# Design review: a nanobody against ribosomal RNA small subunit methyltransferase G

The target is ribosomal RNA small subunit methyltransferase G from Halarsenatibacter silvermanii.

Target sequence: MIIALQEEFRLLKEGADLIGISLSRQNLENMISFLELLQRRNRRKNLIGTKGSQKIIIRHFLDCLAPLSLESIPSGGPVLDIGSGAGLPGFLWSLARPDIDFYLLDSRQSRIDFIRSSVNKLDIHNCFPIAERAEILGDDPDFREKFNFVTARAVARAGVVLEYALPLVRVSGQVGLYKGPNYREELKTAAGVAEKMGGSEIIVRKIDVPYLEEERYFLISKKVEKTPERFPRSVGVPEKRPL

Starting nanobody (VHH), numbered sequentially along the chain: QVQLVESGGGPVEAGGSLRLSCAASGRTLNILAMAWFRQAPGKEREFLSVLLWRLGTPSIADSVKGRFTMSRDPAKITVYLQMNGLKPEDTAVYYCAAVSGGPVRSLRSHGEYDDWGQGTQVTVSS

Every structure and binding outcome here is computed, and none is measured.

## Round 1: Leu32Arg

Leu32Arg replaces a CDR1 leucine that rests against the target's Tyr103 and Phe128. Introduced into this binder, it is a large predicted setback for binding, and the starting design stays.

The variant has no reliable pose, so its contacts cannot be read. Arginine's charged tip is probably costly to bury against two aromatic rings where leucine sits comfortably.

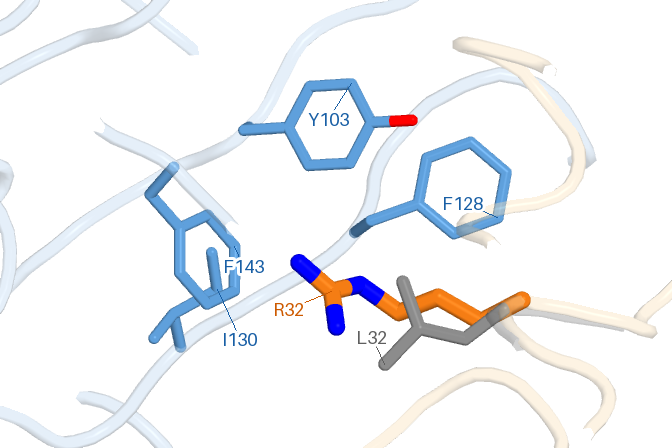
Leu32Arg laid onto the earlier design's pose, with the old side chain gray, the new one orange, and target Tyr103, Phe128, Ile130 and Phe143 blue. The close-ups each come from a single predicted structure, whose polar contacts are dashed; the text follows the consensus of the predictions, so the two can differ.

## Round 2: Leu29Gly

Leu29Gly removes a CDR1 side chain that lies against target His125. The prediction flags it as probably looser than the best design so far, and it is dropped.

No dependable placement emerges. Glycine offers the histidine ring little surface and may also make the loop more flexible.

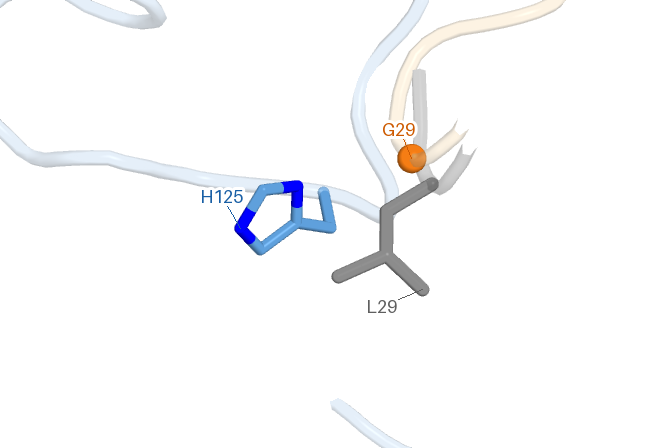
Leu29Gly beside target His125.

## Round 3: Leu107Glu

Leu107Glu puts an acid in CDR3, where the leucine contacts target Phe143. What it produces is much weaker predicted binding, so leucine stays.

The bound arrangement becomes uncertain. A carboxylate is plausibly a poor partner for the phenyl ring, and nearby target Asp142 may repel it.

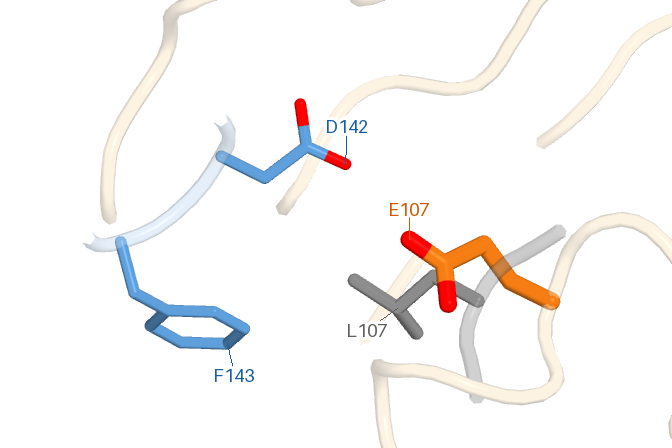
Leu107Glu with target Asp142 and Phe143.

## Round 4: Leu107Trp

Leu107Trp exchanges the same leucine, next to target Phe143, for a large aromatic residue. In this binder it is a major modelled setback and is not kept.

The model cannot place the variant with confidence. Hydrophobicity alone appears insufficient here, perhaps because the rigid indole is too bulky.

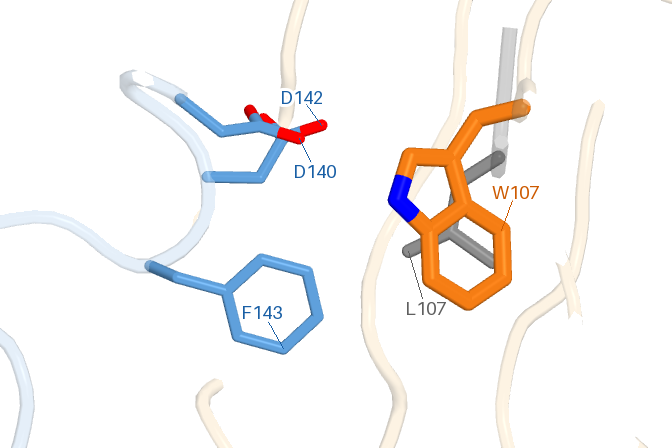
Leu107Trp with target Asp140, Asp142 and Phe143.

## Round 5: Leu107Asn

Leu107Asn offers target Phe143 a neutral amide in place of the leucine. It is flagged as far looser in prediction than the best design so far, which remains the starting sequence.

Again there is no trustworthy pose. Asparagine is close to leucine in size, so the three replacements together suggest that the starting design needs both moderate bulk and nonpolar character here.

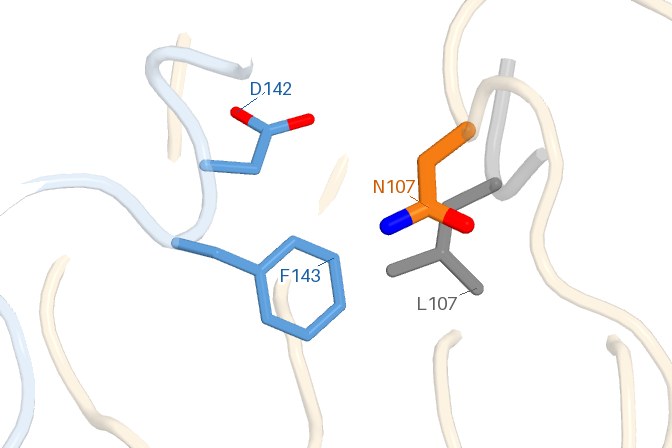
Leu107Asn with target Asp142 and Phe143.

## Round 6: Asn30Ser

Asn30Ser shortens a CDR1 residue that hydrogen-bonds to the backbone of target Ile124 and both bonds to and leans on His125. The result is weaker predicted binding, and asparagine is retained.

The pose is too uncertain to assign contacts. Serine's short hydroxyl probably cannot span the two partners that the amide reaches.

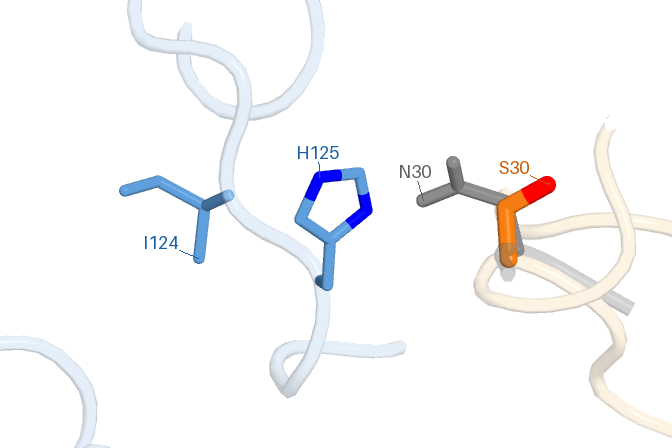
Asn30Ser with target Ile124 and His125.

## Round 7: Pro103Asn

Pro103Asn changes a CDR3 proline that sits against target Ile112 and the helix residue Arg116. Introduced here, it is a predicted improvement for binding and is carried forward.

Asn103 instead meets target Gln109, touching it and forming a hydrogen bond. That bond may explain the gain, as may freeing the backbone from proline's ring.

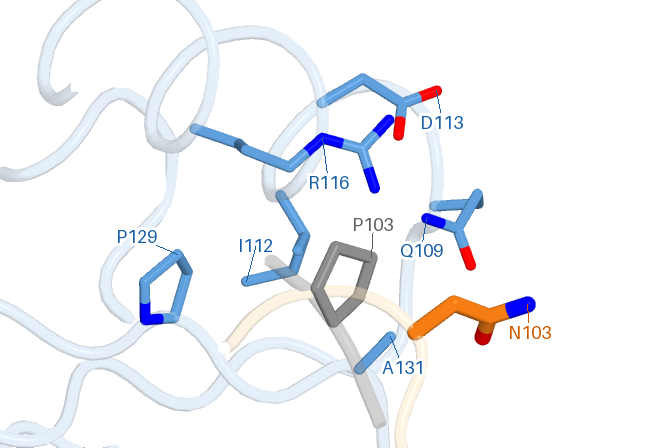
Pro103Asn among target Gln109, Ile112, Asp113, Arg116, Pro129 and Ala131.

## Round 8: Leu29Gly

Leu29Gly is now made in the design carrying Asn103, where the leucine still contacts target His125. The model flags it as probably looser than the best design so far, so Leu29 stays.

Gly29 makes no lasting target contact, and binder Asn30 loses its hydrogen bond to the backbone of target Ile124. The leucine therefore seems both to cover His125 and to hold its neighbor in position.

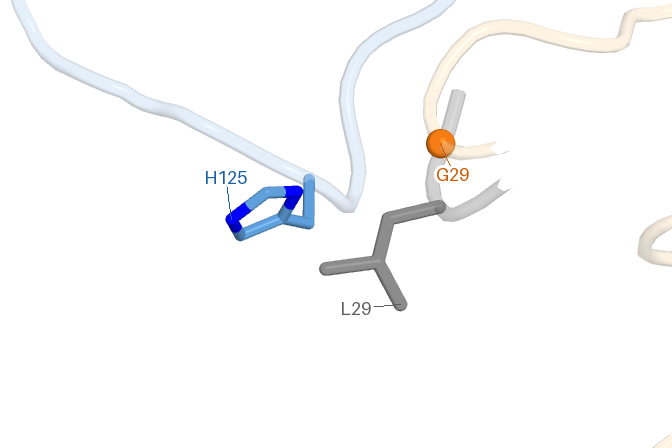
Leu29Gly with target His125.

## Round 9: Leu52Ile

Leu52Ile moves the branch point of a CDR2 side chain that touches target Phe143. What this produces is tighter predicted binding, and the variant becomes the best design so far.

Ile52 keeps the Phe143 contact, while salt bridges appear from binder Arg27 to target Asp123 and from binder Asp114 to target Arg116. The binder gives up Leu32's contact with Phe128, Asn103's hydrogen bond to Gln109 and Arg108's salt bridge with Asp142. The new shape may reseat the binder, though no single contact accounts for the gain.

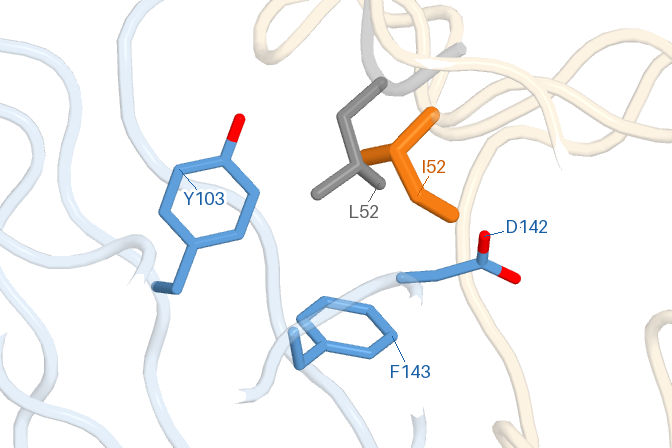
Leu52Ile with target Tyr103, Asp142 and Phe143.

## Round 10: Ser59Ile

Ser59Ile enlarges a CDR2 serine that at this stage only grazes target Asp142. In this binder it is a predicted setback and is set aside.

Ile59 rests on target Pro141 and Asp142, so extra contact does not guarantee a gain. A nonpolar group probably screens the carboxylate from water without offering a hydrogen bond in return.

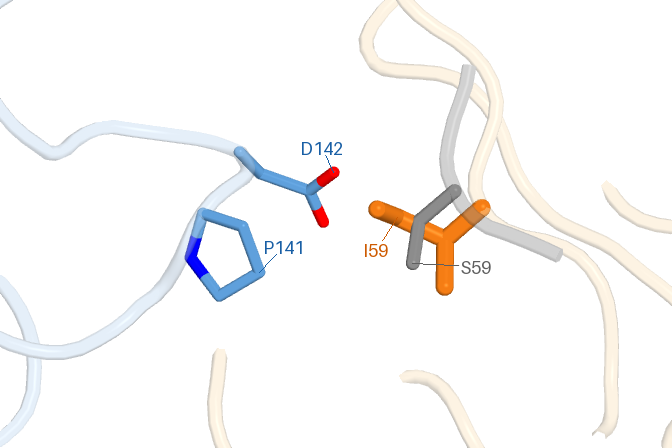
Ser59Ile with target Pro141 and Asp142.

## Round 11: Pro58Thr

Pro58Thr replaces a CDR2 proline in marginal contact with target Asp142. The prediction marks it as probably tighter than the best design so far, and it joins Asn103 and Ile52.

Thr58 itself still only brushes Asp142. Its neighbor Thr57, however, now hydrogen-bonds to the backbone of target Asp142 and lies against Asp142 and Lys146, while binder Arg27 loses its salt bridge. Removing proline likely lets this stretch settle onto the target loop.

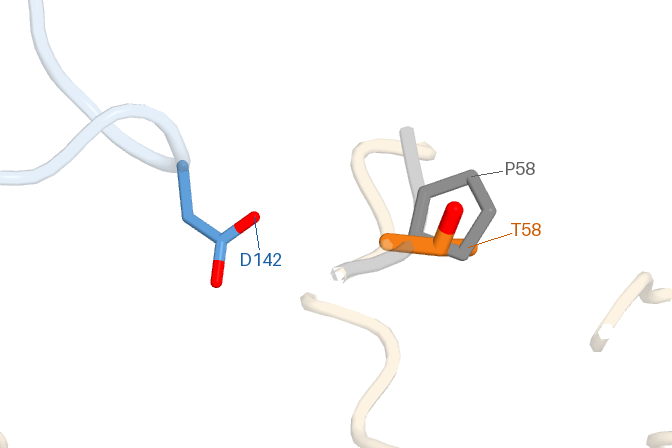
Pro58Thr beside target Asp142.

## Round 12: Gly56Asn

Gly56Asn adds a side chain at a CDR2 position with no persistent target contact. It leaves predicted binding essentially unaltered and is not adopted.

Asn56 finds no steady partner either, which suggests that the position has room for an amide but gains nothing from it.

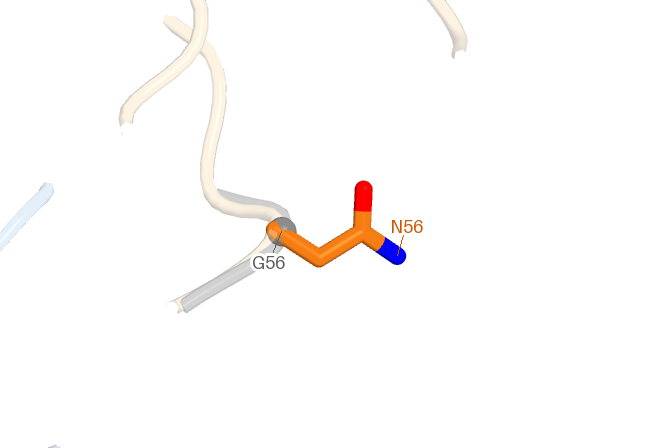
Gly56Asn, with no target residue near enough to be drawn.

## Round 13: Val104Arg

Val104Arg puts a long, charged side chain where a CDR3 valine contacts target Leu137 and Phe143. Introduced into this binder, it is a neutral change for predicted binding, and valine stays.

Arg104 lies against target Gln109 instead. The backbone of binder Gly102 switches its hydrogen bond from target Ala131 to Gln109, and binder Arg105 loses its backbone bond and packing with target Glu132. CDR3 appears to find another arrangement of similar worth.

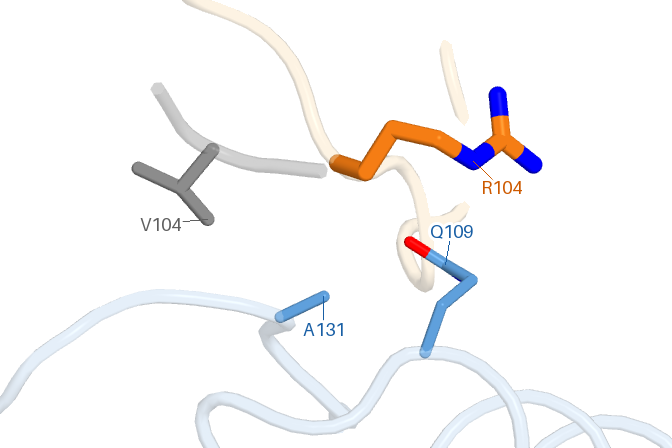
Val104Arg with target Gln109 and Ala131, the old binder laid onto the new pose.

## Round 14: Gly102Tyr

Gly102Tyr adds a ring to a CDR3 glycine whose backbone hydrogen-bonds to that of Ala131, in a target strand. The model flags it as probably looser than the best design so far, and glycine is kept.

Tyr102 preserves that bond and adds contact with target Ile130. However, binder Val104 leaves target Phe143, and binder Arg105 loses its backbone bond and packing with Glu132. Accommodating the ring seems to displace the following residues.

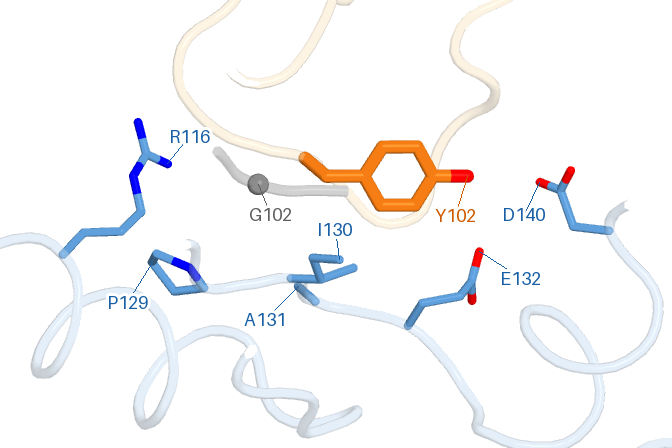
Gly102Tyr among target Arg116, Pro129, Ile130, Ala131, Glu132 and Asp140.

## Round 15: Thr57Asp

Thr57Asp places a charge in CDR2, where threonine bonds to the backbone of target Asp142 and touches Asp142 and Lys146. What it produces is much weaker modelled binding, so Thr57 remains.

Asp57 forms a salt bridge with Lys146 but loses its hold on Asp142. Binder Leu55 and Val104 both come off target Phe143, and Arg105 loses its backbone bond to target Glu132. Earlier contacts return for binder Asn103, Leu107 and Arg108 without compensating. Repulsion from Asp142 may shift the binder off its preferred seat.

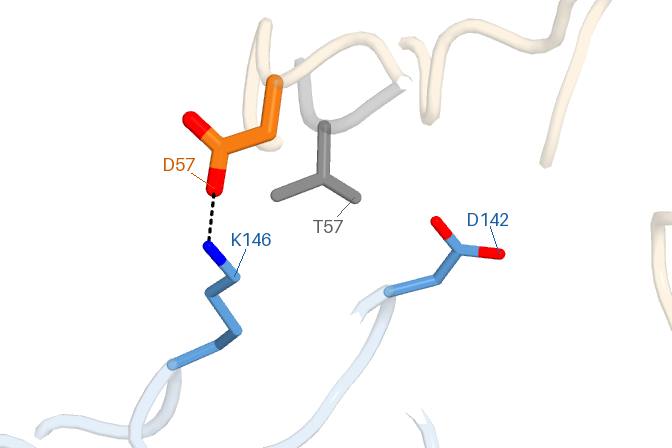
Thr57Asp with target Asp142 and Lys146.

## Round 16: Ile52Val

Ile52Val trims one carbon from a CDR2 residue now touching target Asp142 and Phe143. In this binder the change is predicted to be neutral, and isoleucine is retained.

Val52 keeps both contacts. Valine and isoleucine both branch at the beta carbon, unlike leucine, so that shape may matter more than length.

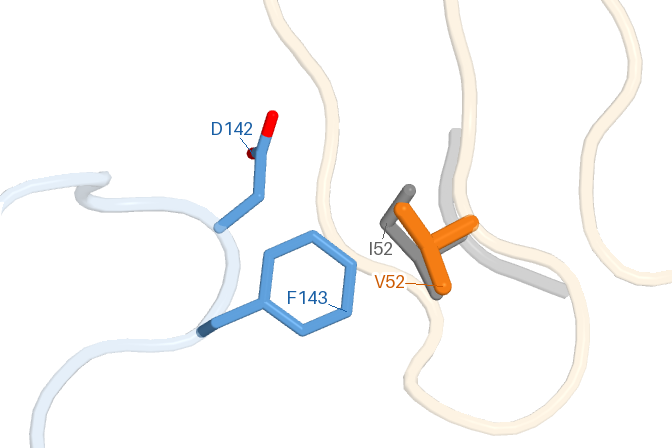
Ile52Val with target Asp142 and Phe143.

## Round 17: Leu32Ala

Leu32Ala cuts back the CDR1 leucine that rests on target Tyr103. It is flagged as far looser in prediction than the best design so far and is discarded.

Ala32 makes only glancing contact with target Phe128. Binder Asn30, Gly102 and Arg105 also lose hydrogen bonds to target Ile124, Ala131 and Glu132, respectively. Together with Leu32Arg, this suggests that nonpolar bulk here helps seat both CDR1 and CDR3.

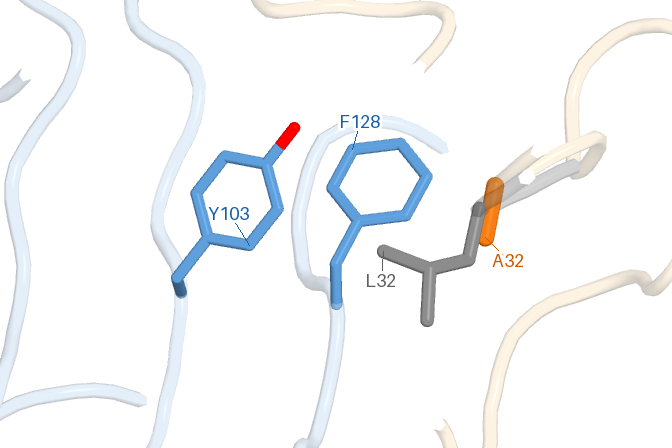
Leu32Ala with target Tyr103 and Phe128.

## The resulting design

The overall best design is Leu52Ile + Pro58Thr + Pro103Asn. It is predicted to bind far better than the start, and its interface is modelled with confidence.

Final sequence: QVQLVESGGGPVEAGGSLRLSCAASGRTLNILAMAWFRQAPGKEREFLSVLIWRLGTTSIADSVKGRFTMSRDPAKITVYLQMNGLKPEDTAVYYCAAVSGGNVRSLRSHGEYDDWGQGTQVTVSS

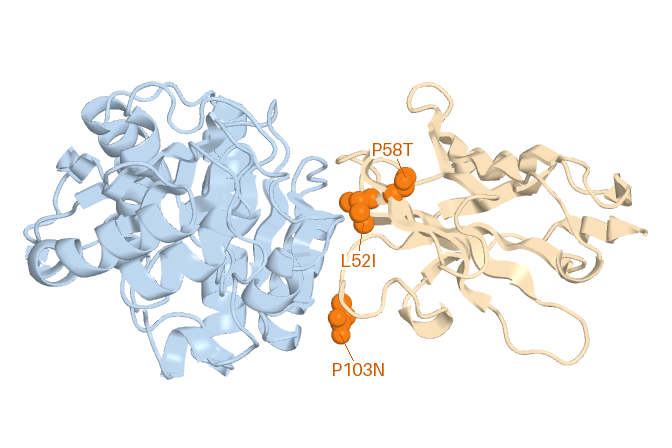
The whole final complex, with the target pale blue, the binder pale orange, and the side chains of Ile52, Thr58 and Asn103 as orange spheres.

## What this target wants from a binder

The predictions favor medium-sized aliphatic side chains against the target's aromatic residues: binder Leu32 and Leu55 on Tyr103, and Ile52, Leu55 and Val104 on Phe143. Valine serves equally at position 52, and position 104 tolerates arginine with a change of contacts.

Around this patch, the models favor well-placed polar groups. Binder Asn30, supported by Leu29, holds target Ile124 and His125, while the small hydroxyl-bearing Thr57 and Ser59 engage target Asp142. Binder Gly102 pairs with the backbone of target Ala131, and Ser100 bonds to target Arg116. Salt bridges join binder Arg54, Arg105 and Asp114 to target Asp101, Glu132 and Arg116, respectively, though no substitution tests them directly. Threonine at 58 and asparagine at 103 are preferred to proline, probably for the loop shapes they allow.

The predictions disfavor arginine or alanine at binder position 32, glycine at 29, serine at 30, aspartate at 57, isoleucine at 59 and tyrosine at 102. Leu107 is best left alone, since every replacement tried sharply weakens predicted binding in the starting design, although it is not among the final contacts. A new local contact, even a salt bridge, can come with weaker predicted binding when packing on target Phe143 and backbone hydrogen bonds are lost alongside it.